Scientist: The target is a bacterial O-acetyl-ADP-ribose deacetylase: MGSREKIEIVKGDITEMEVDAIVNAANTSLFLGSGVAGAIRKKGGDVIQAECDKLGPVPLGEAVVTGAGNLKAKYVIHAAGMHLGGSVSEDSLRKATKNSLLRAEEKGVKTIAFPAIGTGIGGFPVERCAEVMIDTVLEHLDGESSIEKVYFVLFDDAAFSVFKRYLDQKK

The starting design is a minibinder of 69 residues: GEVDRIIARLEELIPLMRPVNQYVVALLEAALSNARYLRDEPGLDPDEEKRIVKRQARAFIARAERMLS

Backbone model:
């Protein structure tokens, strides 16, 4: 199975995904405030924040792993692509995506789900997000990897369409 | 206030730490950015968020001070 064939674009709620790991669009303090992070705390429980409090802050672009509390996933990988209240850059997004994949490999994760990191109001452009994240995942899967399936889980139609179109353009 | 004092100390320590330890600099820079956000957005910040950011900043200030002593 080629690397592209391991990637699936899904419209849905990442907190409902039954996968080994879901990725949180985290900030460097690891405070679970709003967006994907808020949903993870609400659905998974405060135990996730308690673990984050022991791990934070982390350098921009890093990723760290916690348990998933009441979520269906086994792990949450917190991709710290931005500072609190900030947005990603191309560089921090690339690093956070790559580091999330590395943390997944270390845990023996076979299935991983990513949100669109950093594209909230006033945030990073969704088309560029898709390009950076999908390219980073493809590059990782082209090397030695035990990951069998990567999902990009997009909540809204616009983001879904952007990610789907970009993936369809890849071989 | 306390956030302002934290910001001032972080701003002072970062250039001093730059030749010493880049990983600690990255942590101080994260703490600085997060503290500035709290200062500049007073209506958005719950008590829990402020406490976490302040605790993290104080811990890394203390670490940097020990490394420079």
């Amino acid at each position: 199975m080629g690397s592209r064939e391991k990637i699936e674009i899904v419209k849905g709620d990442i907190t409902e995904m039954e996968v080994d790991a879901i990725v949180n669009a985290a900030n460097t303090s690891l405070f679970l405030g709003s967006g994907v992070a808020g949903a993870i705390r609400k659905k998974g429980g405060d135990v996730i924040q308690a673990e984050c409090d022991k791990l934070g802050p982390v350098p921009l672009g890093e990723a760290v792993v916690t348990g998933a509390g009441n979520l269906k996933a086994k792990y949450v990988i917190h991709a710290a692509g931005m500072h609190l209240g900030g947005s990603v850059s191309e560089d921090s997004l690339r690093k956070a995506t790559k580091n999330s994949l590395l943390r997944a490999e270390e845990k023996g994760v076979k299935t991983i789900a990513f949100p669109a990191i950093g594209t909230g109001i006033g945030g990073f452009p969704v088309e560029r997000c898709a390009e950076v994240m999908i390219d980073t995942v493809l590059e990782h899967l082209d090397g030695e990897s035990s990951i069998e399936k990567v999902y990009f889980v997009l909540f809204d139609d616009a983001a879904f369409s952007v990610f789907k179109r970009y993936l369809d353009q890849k071989k | 206030g306390e956030v302002d004092r934290i910001i001032a100390r972080l701003e002072e320590l970062i250039p001093l730490m730059r030749p010493v330890n880049q990983y600690v600099v990255a942590l101080l820079e994260a703490a600085l950015s997060n503290a500035r956000y709290l200062r500049d957005e007073p209506g958005l910040d719950p008590d829990e968020e402020k406490r976490i950011v302040k605790r993290q900043a104080r811990a890394f200030i203390a670490r940097a001070e020990r490394m420079l002593s």

Where do they meet?

Colleague: Mostly along target loops, at Thr28, Ser29 and Phe31, Gly56 to Pro59, and His83 to Gly85, with Arg41 and Asp53 contributing from helices. The binder lays its second and third helices across this surface. The structures and all effects on binding are a prediction model's guesses, presumably reasonable but not measured.

Scientist: What does Q56L, in the third helix, do?

Colleague: It is predicted to diminish binding greatly. Binder Gln56 hydrogen-bonds to the backbone of target Ser29 and rests against that residue, Gly56 and Pro57. Leucine has no polar group to make the bond, which may be why the mutant has no reliable placement.

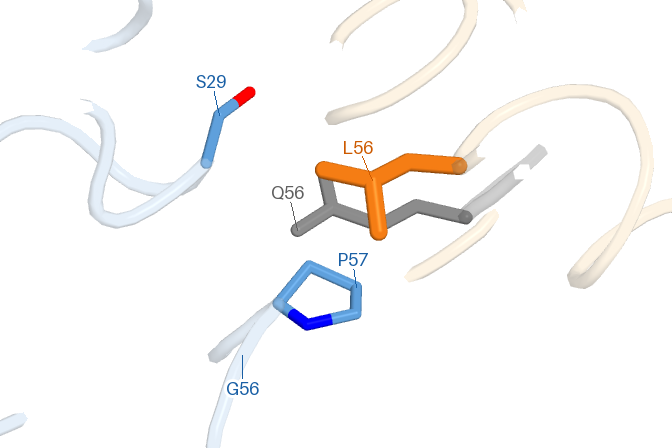
Q56L is shown with the old side chain gray, the new one orange, and target Ser29, Gly56 and Pro57 blue. Each close-up shows one of several predicted models, with close polar atoms joined by dashes; a bond that most other predictions lack is treated as absent in the text.

Scientist: And Y37E, in the second helix?

Colleague: It badly underperforms the starting design in silico. The ring of binder Tyr37 lies against target Leu84 and Gly85. Glutamate trades that broad surface for a charge, but the mutant's position is too uncertain to show what goes amiss.

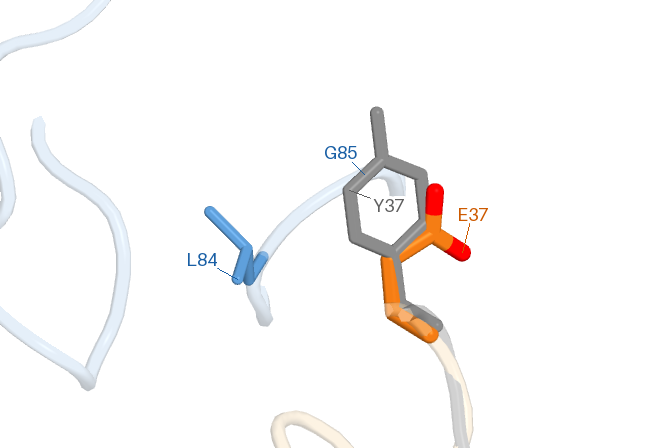
Y37E appears beside target Leu84 and Gly85.

Scientist: How does E48R fare in the third helix?

Colleague: The calculation strongly disfavors it. Binder Glu48 forms a salt bridge with target Arg41 and touches Phe31. No dependable arrangement emerges with arginine, which presumably turns that attraction into repulsion.

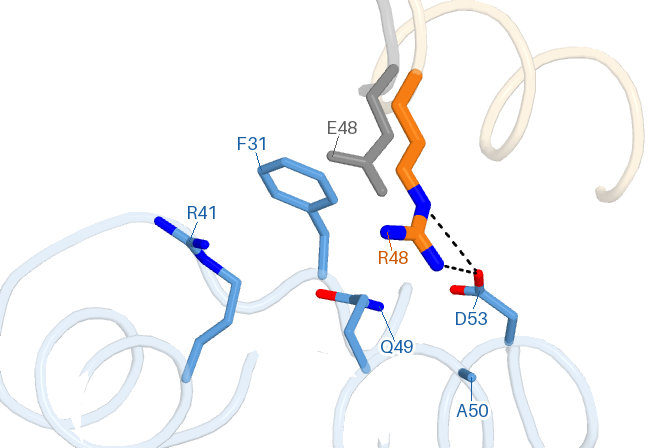
E48R is drawn with target residues including Phe31, Arg41 and Asp53.

Scientist: What about Q56N?

Colleague: That is expected to hurt. Asparagine keeps the amide but is one carbon shorter, so it may struggle to reach the backbone of target Ser29. That remains an inference, since the mutant cannot be placed with confidence.

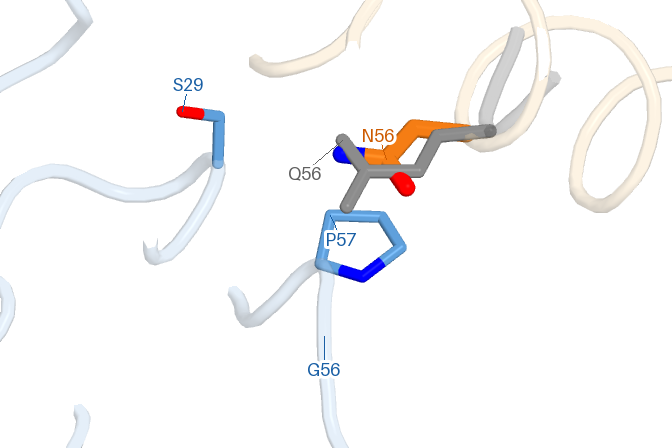
Q56N is shown near target Ser29, Gly56 and Pro57.

Scientist: And E49W, in the third helix?

Colleague: It underperforms in silico. Binder Glu49 sits against target Phe31 and Leu84. Such greasy neighbors might seem to invite tryptophan, but its large rigid ring may be hard to accommodate, and its contacts are unresolved.

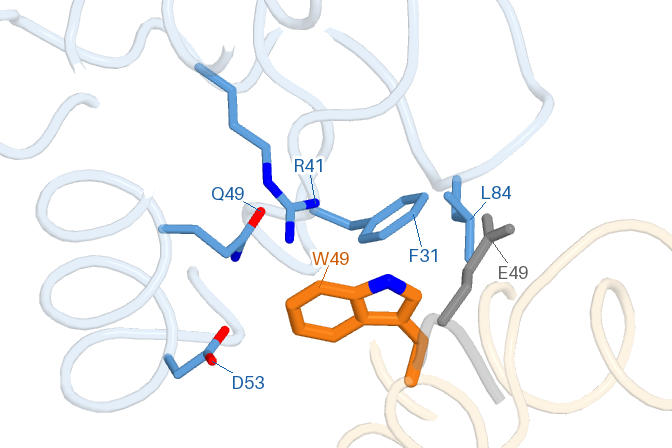
E49W appears among target residues including Phe31 and Leu84.

Scientist: What happens with D45I, in the loop between those helices?

Colleague: It is predicted to boost binding, and this mutant becomes the current lead. Binder Asp45 has no lasting contact with the target, whereas isoleucine just grazes target Leu84. A hydrophobic side chain plausibly suits that leucine better than a carboxylate, though so light a touch may not be the whole explanation.

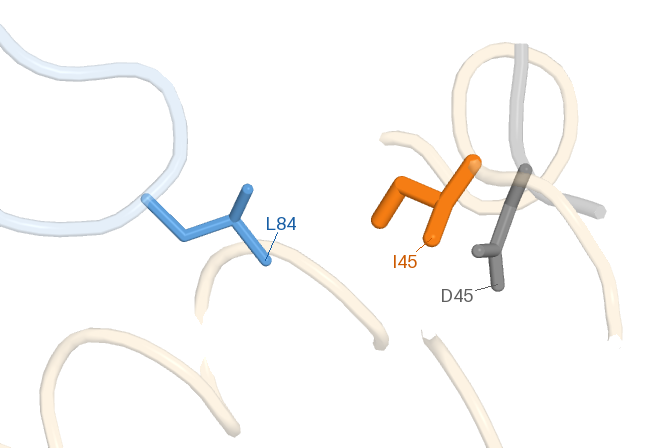
D45I is shown beside target Leu84.

Scientist: With that carried forward, what does A30G do in the second helix?

Colleague: It is expected to hurt severely. The methyl group of binder Ala30 nestles against target Thr28. Glycine removes it and tends to loosen helices, and either effect could account for the lack of a convincing bound arrangement.

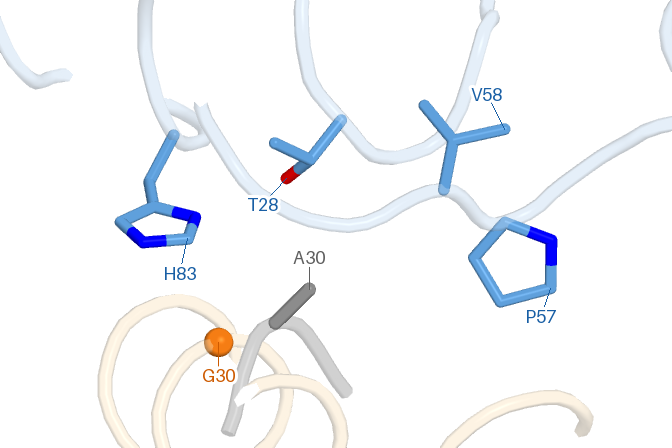
A30G is drawn with target Thr28, Pro57, Val58 and His83.

Scientist: And A30Q?

Colleague: It is heavily disfavored by the calculation, with no trustworthy placement. Glutamine may be too long for the space alanine occupies beside target Thr28. Together with the glycine result, this suggests a position that needs a small side chain.

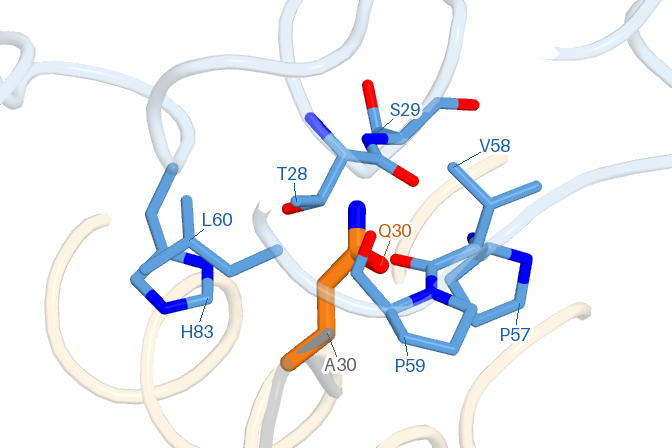
A30Q is overlaid on the earlier design's pose, near target residues including Thr28, Pro57 and Pro59.

Scientist: How about E48H?

Colleague: Predicted binding diminishes sharply. Histidine only brushes target Phe31 and Arg41, where glutamate has a firm contact and a salt bridge. Both replacements at binder position 48 remove the negative charge, so that charge probably matters.

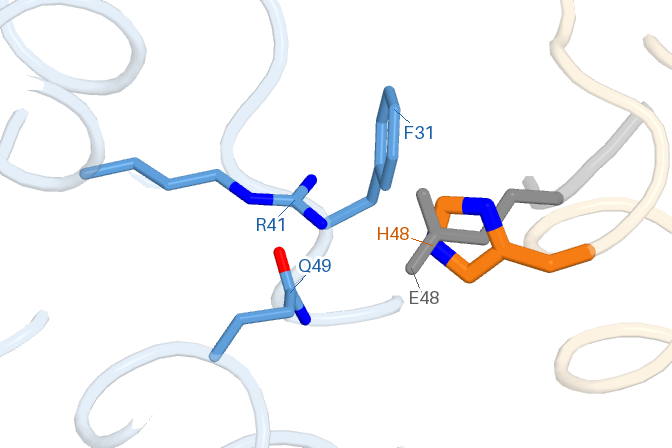
E48H appears with target Phe31, Arg41 and Gln49.

Scientist: What does Y37L give?

Colleague: It underperforms the current lead by a wide margin in silico. Hydrophobic character alone apparently cannot replace the binder's tyrosine against target Leu84 and Gly85. The modelled complex is too unsettled to say more.

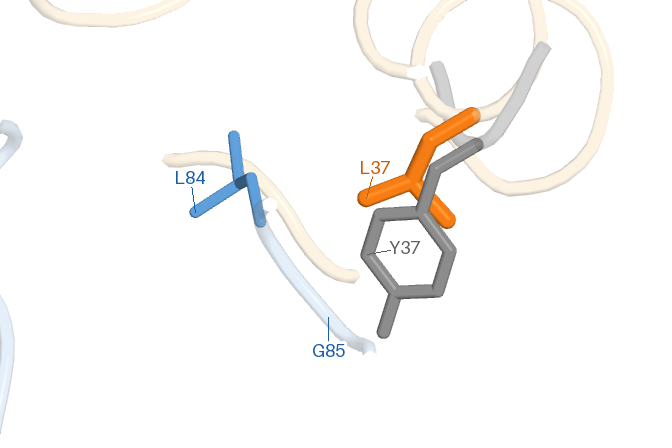
Y37L is shown next to target Leu84 and Gly85.

Scientist: And Q56M?

Colleague: The calculation disfavors it strongly and finds no secure fit. Methionine has roughly glutamine's reach but cannot donate a hydrogen bond to the backbone of target Ser29. Considering leucine and asparagine too, binder position 56 seems to need both the length and the amide.

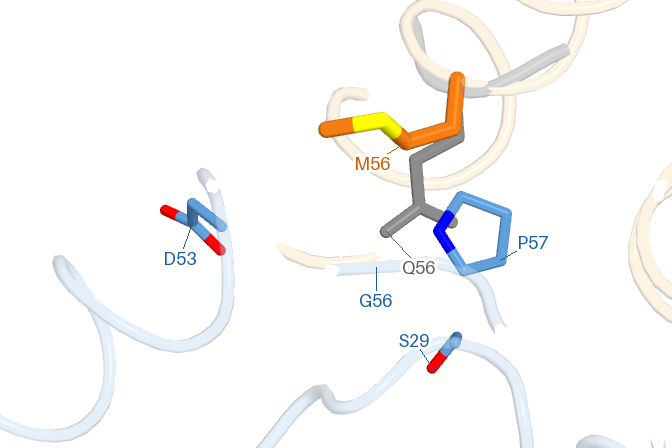
Q56M is drawn with target Ser29, Asp53, Gly56 and Pro57.

Scientist: What about E49Y?

Colleague: It is expected to hurt. Tyrosine stays against target Phe31 and hydrogen-bonds to the Ser29 side chain and the backbones of Ser29 and Phe31. Binder Ile45 and Pro46 also settle onto target Leu84 and Phe31, respectively. However, binder Glu48 and Ile52 lose target Phe31, and binder Gln56 no longer presses against target Ser29. The ring seems to make its contacts at its neighbors' expense.

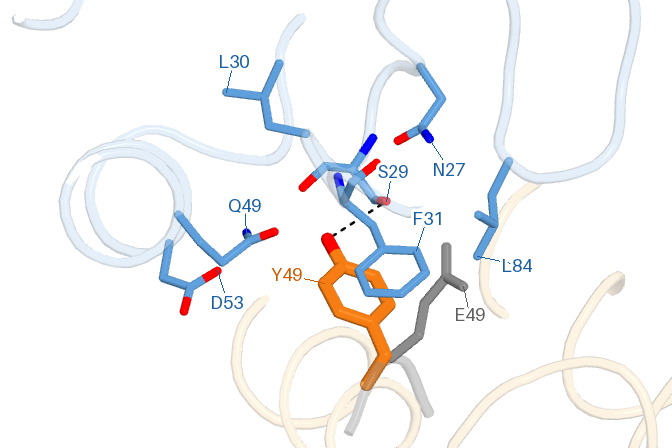
E49Y appears among target residues including Ser29, Phe31 and Leu84.

Scientist: How does Y37E do on the current lead?

Colleague: Here it is favored by the calculation, making Y37E/D45I the current lead. Glutamate lies against target Leu84 and Gly85 just as tyrosine does, so the contacts don't explain the gain. This mutant differs from the earlier Y37E only in having binder Ile45. Perhaps removing Asp45 makes another negative charge tolerable near target Leu84. A swap's predicted effect can reverse with its background.

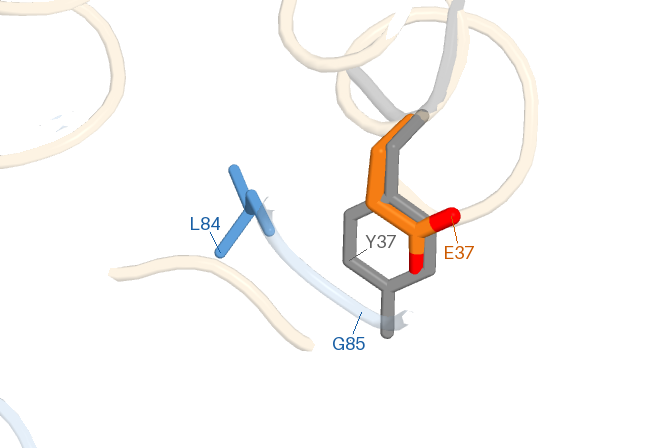
Y37E is drawn alongside target Leu84 and Gly85.

Scientist: And L27K, in the second helix?

Colleague: It is predicted to boost binding greatly, and it joins the current lead. Binder Leu27 leans on target Val58 and Pro59, whereas lysine hydrogen-bonds to the backbone of target Leu55 and Pro57. Its long chain and charged tip likely suit those carbonyl oxygens.

Nearby contacts shift too. Binder Ala30 moves from target Thr28 to Pro57 and Pro59, binder Asn34 gains a hydrogen bond to the backbone of target Thr28, and binder Tyr23 and Ala26 let go of target Pro59.

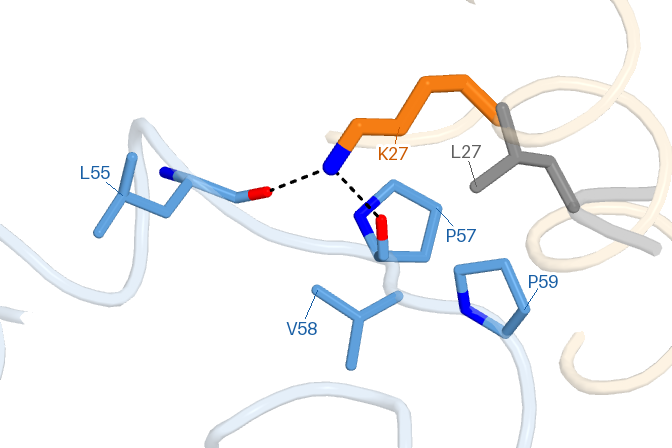
L27K is shown with target Leu55, Pro57, Val58 and Pro59.

Scientist: What does I45N do?

Colleague: It underperforms in silico. In the current lead, binder Ile45 makes full contact with target Leu84, which asparagine only skims. Like the original aspartate, it is polar, supporting the idea that this loop position benefits from a hydrophobic surface.

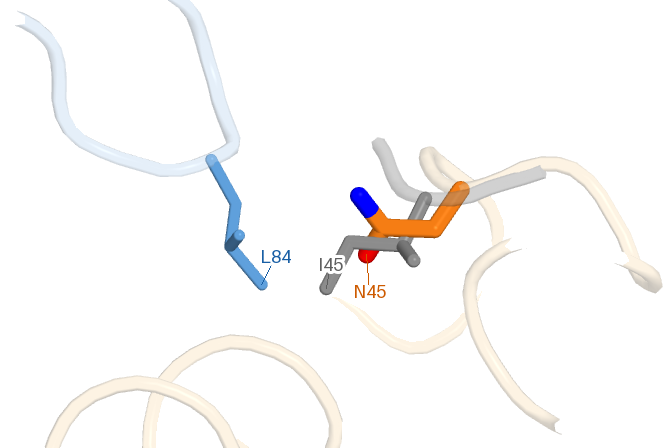
I45N appears next to target Leu84.

Scientist: And Q56L on this background?

Colleague: Again it is expected to hurt badly. Binder Gln56 still bonds to the backbone of target Ser29 and lies along Gly56 and Pro57, while leucine yields no credible placement. The gains elsewhere apparently cannot cover for that bond.

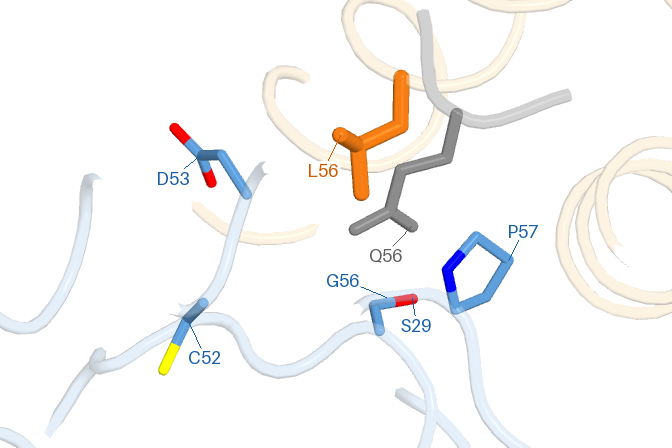
Q56L is drawn among target residues including Ser29, Gly56 and Pro57.

Scientist: How about E49Q?

Colleague: Predicted binding is essentially unchanged, so the current lead keeps Glu49. That glutamate now hydrogen-bonds to target Asn27 and Ser29 and touches Phe31. Glutamine retains the Ser29 bond and the Phe31 contact, suggesting that size and polarity matter more here than charge.

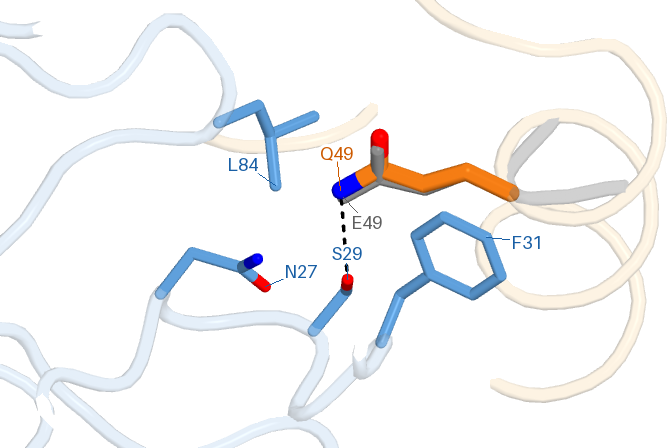
E49Q is shown with target Asn27, Ser29, Phe31 and Leu84.

Scientist: What happens with N34L, in the second helix?

Colleague: The calculation disfavors it. Binder Asn34 hydrogen-bonds to both the side chain and backbone of target Thr28, and also meets Leu84. Leucine fits against target Thr28, Ser29 and Leu84 without those bonds, probably a poor exchange. Binder Glu49 picks up target Leu84, but binder Pro46 loses target Phe31 and binder Ile52 loses target Asp53.

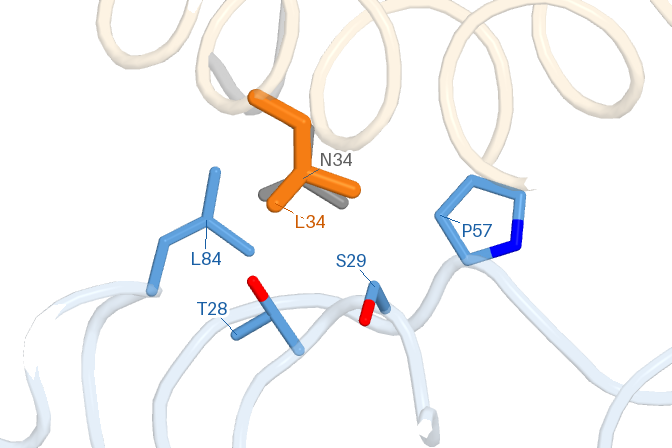
N34L appears with target Thr28, Ser29, Pro57 and Leu84.

Scientist: And A30G on the current lead?

Colleague: It is predicted to diminish binding. Binder Ala30 now rests on target Pro57 and Pro59, and glycine keeps only a faint contact with Pro57. The methyl seems useful in either setting, whether by filling space or steadying the helix.

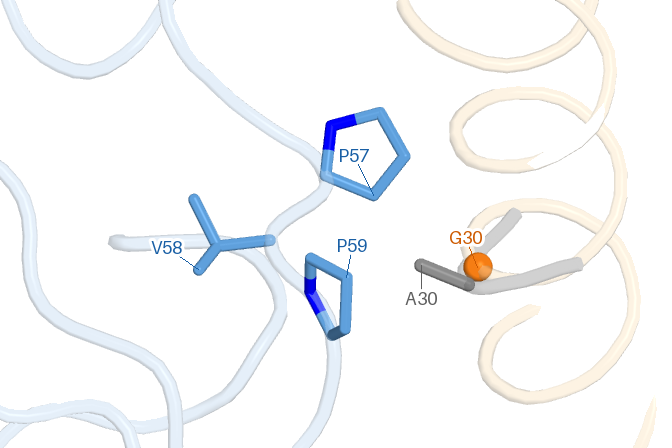
A30G is drawn beside target Pro57, Val58 and Pro59.

Scientist: Which design comes out best overall?

Colleague: L27K/Y37E/D45I, which far outperforms the start in silico and has a confidently predicted interface. Its sequence is: GEVDRIIARLEELIPLMRPVNQYVVAKLEAALSNARELRDEPGLIPDEEKRIVKRQARAFIARAERMLS

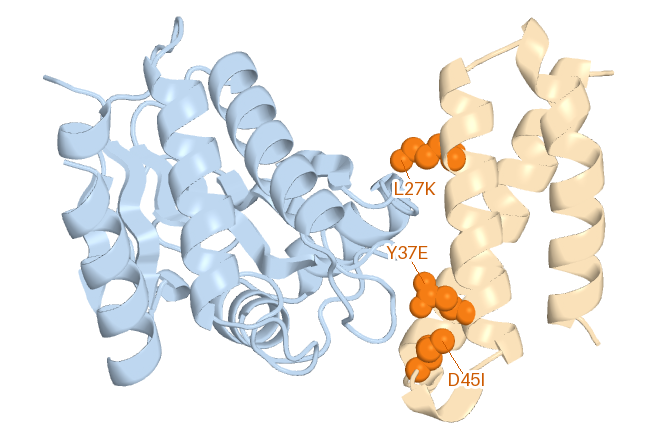
The whole final complex is shown with the target pale blue, the binder pale orange, and the side chains changed by L27K/Y37E/D45I as orange spheres.

Scientist: So what does this target want from a binder?

Colleague: The predictions favor polar side chains that reach the target's backbone: binder Lys27 to target Leu55 and Pro57, binder Asn34 to target Thr28, and binder Gln56 to target Ser29. They also favor an acid at binder position 48, facing target Arg41, and a small alanine at 30, against the target's prolines.

Beside target Leu84, the preference is for hydrophobic Ile45 on the binder. With it present, binder Glu37 is favored too, and in the final model it hydrogen-bonds to target His83 and the Leu84 backbone. Binder position 49 accepts glutamate or glutamine.

Binder Pro46 and Ile52 cover target Phe31, binder Phe60 meets target Pro57, and binder Arg55 forms a salt bridge with target Asp53, though no swap tests these positions.

On the binder, the predictions argue against glycine or glutamine at 30, leucine at 34 or 37, short polar residues at 45, losing the acid at 48, large aromatic rings at 49, and shortening Gln56 or removing its amide.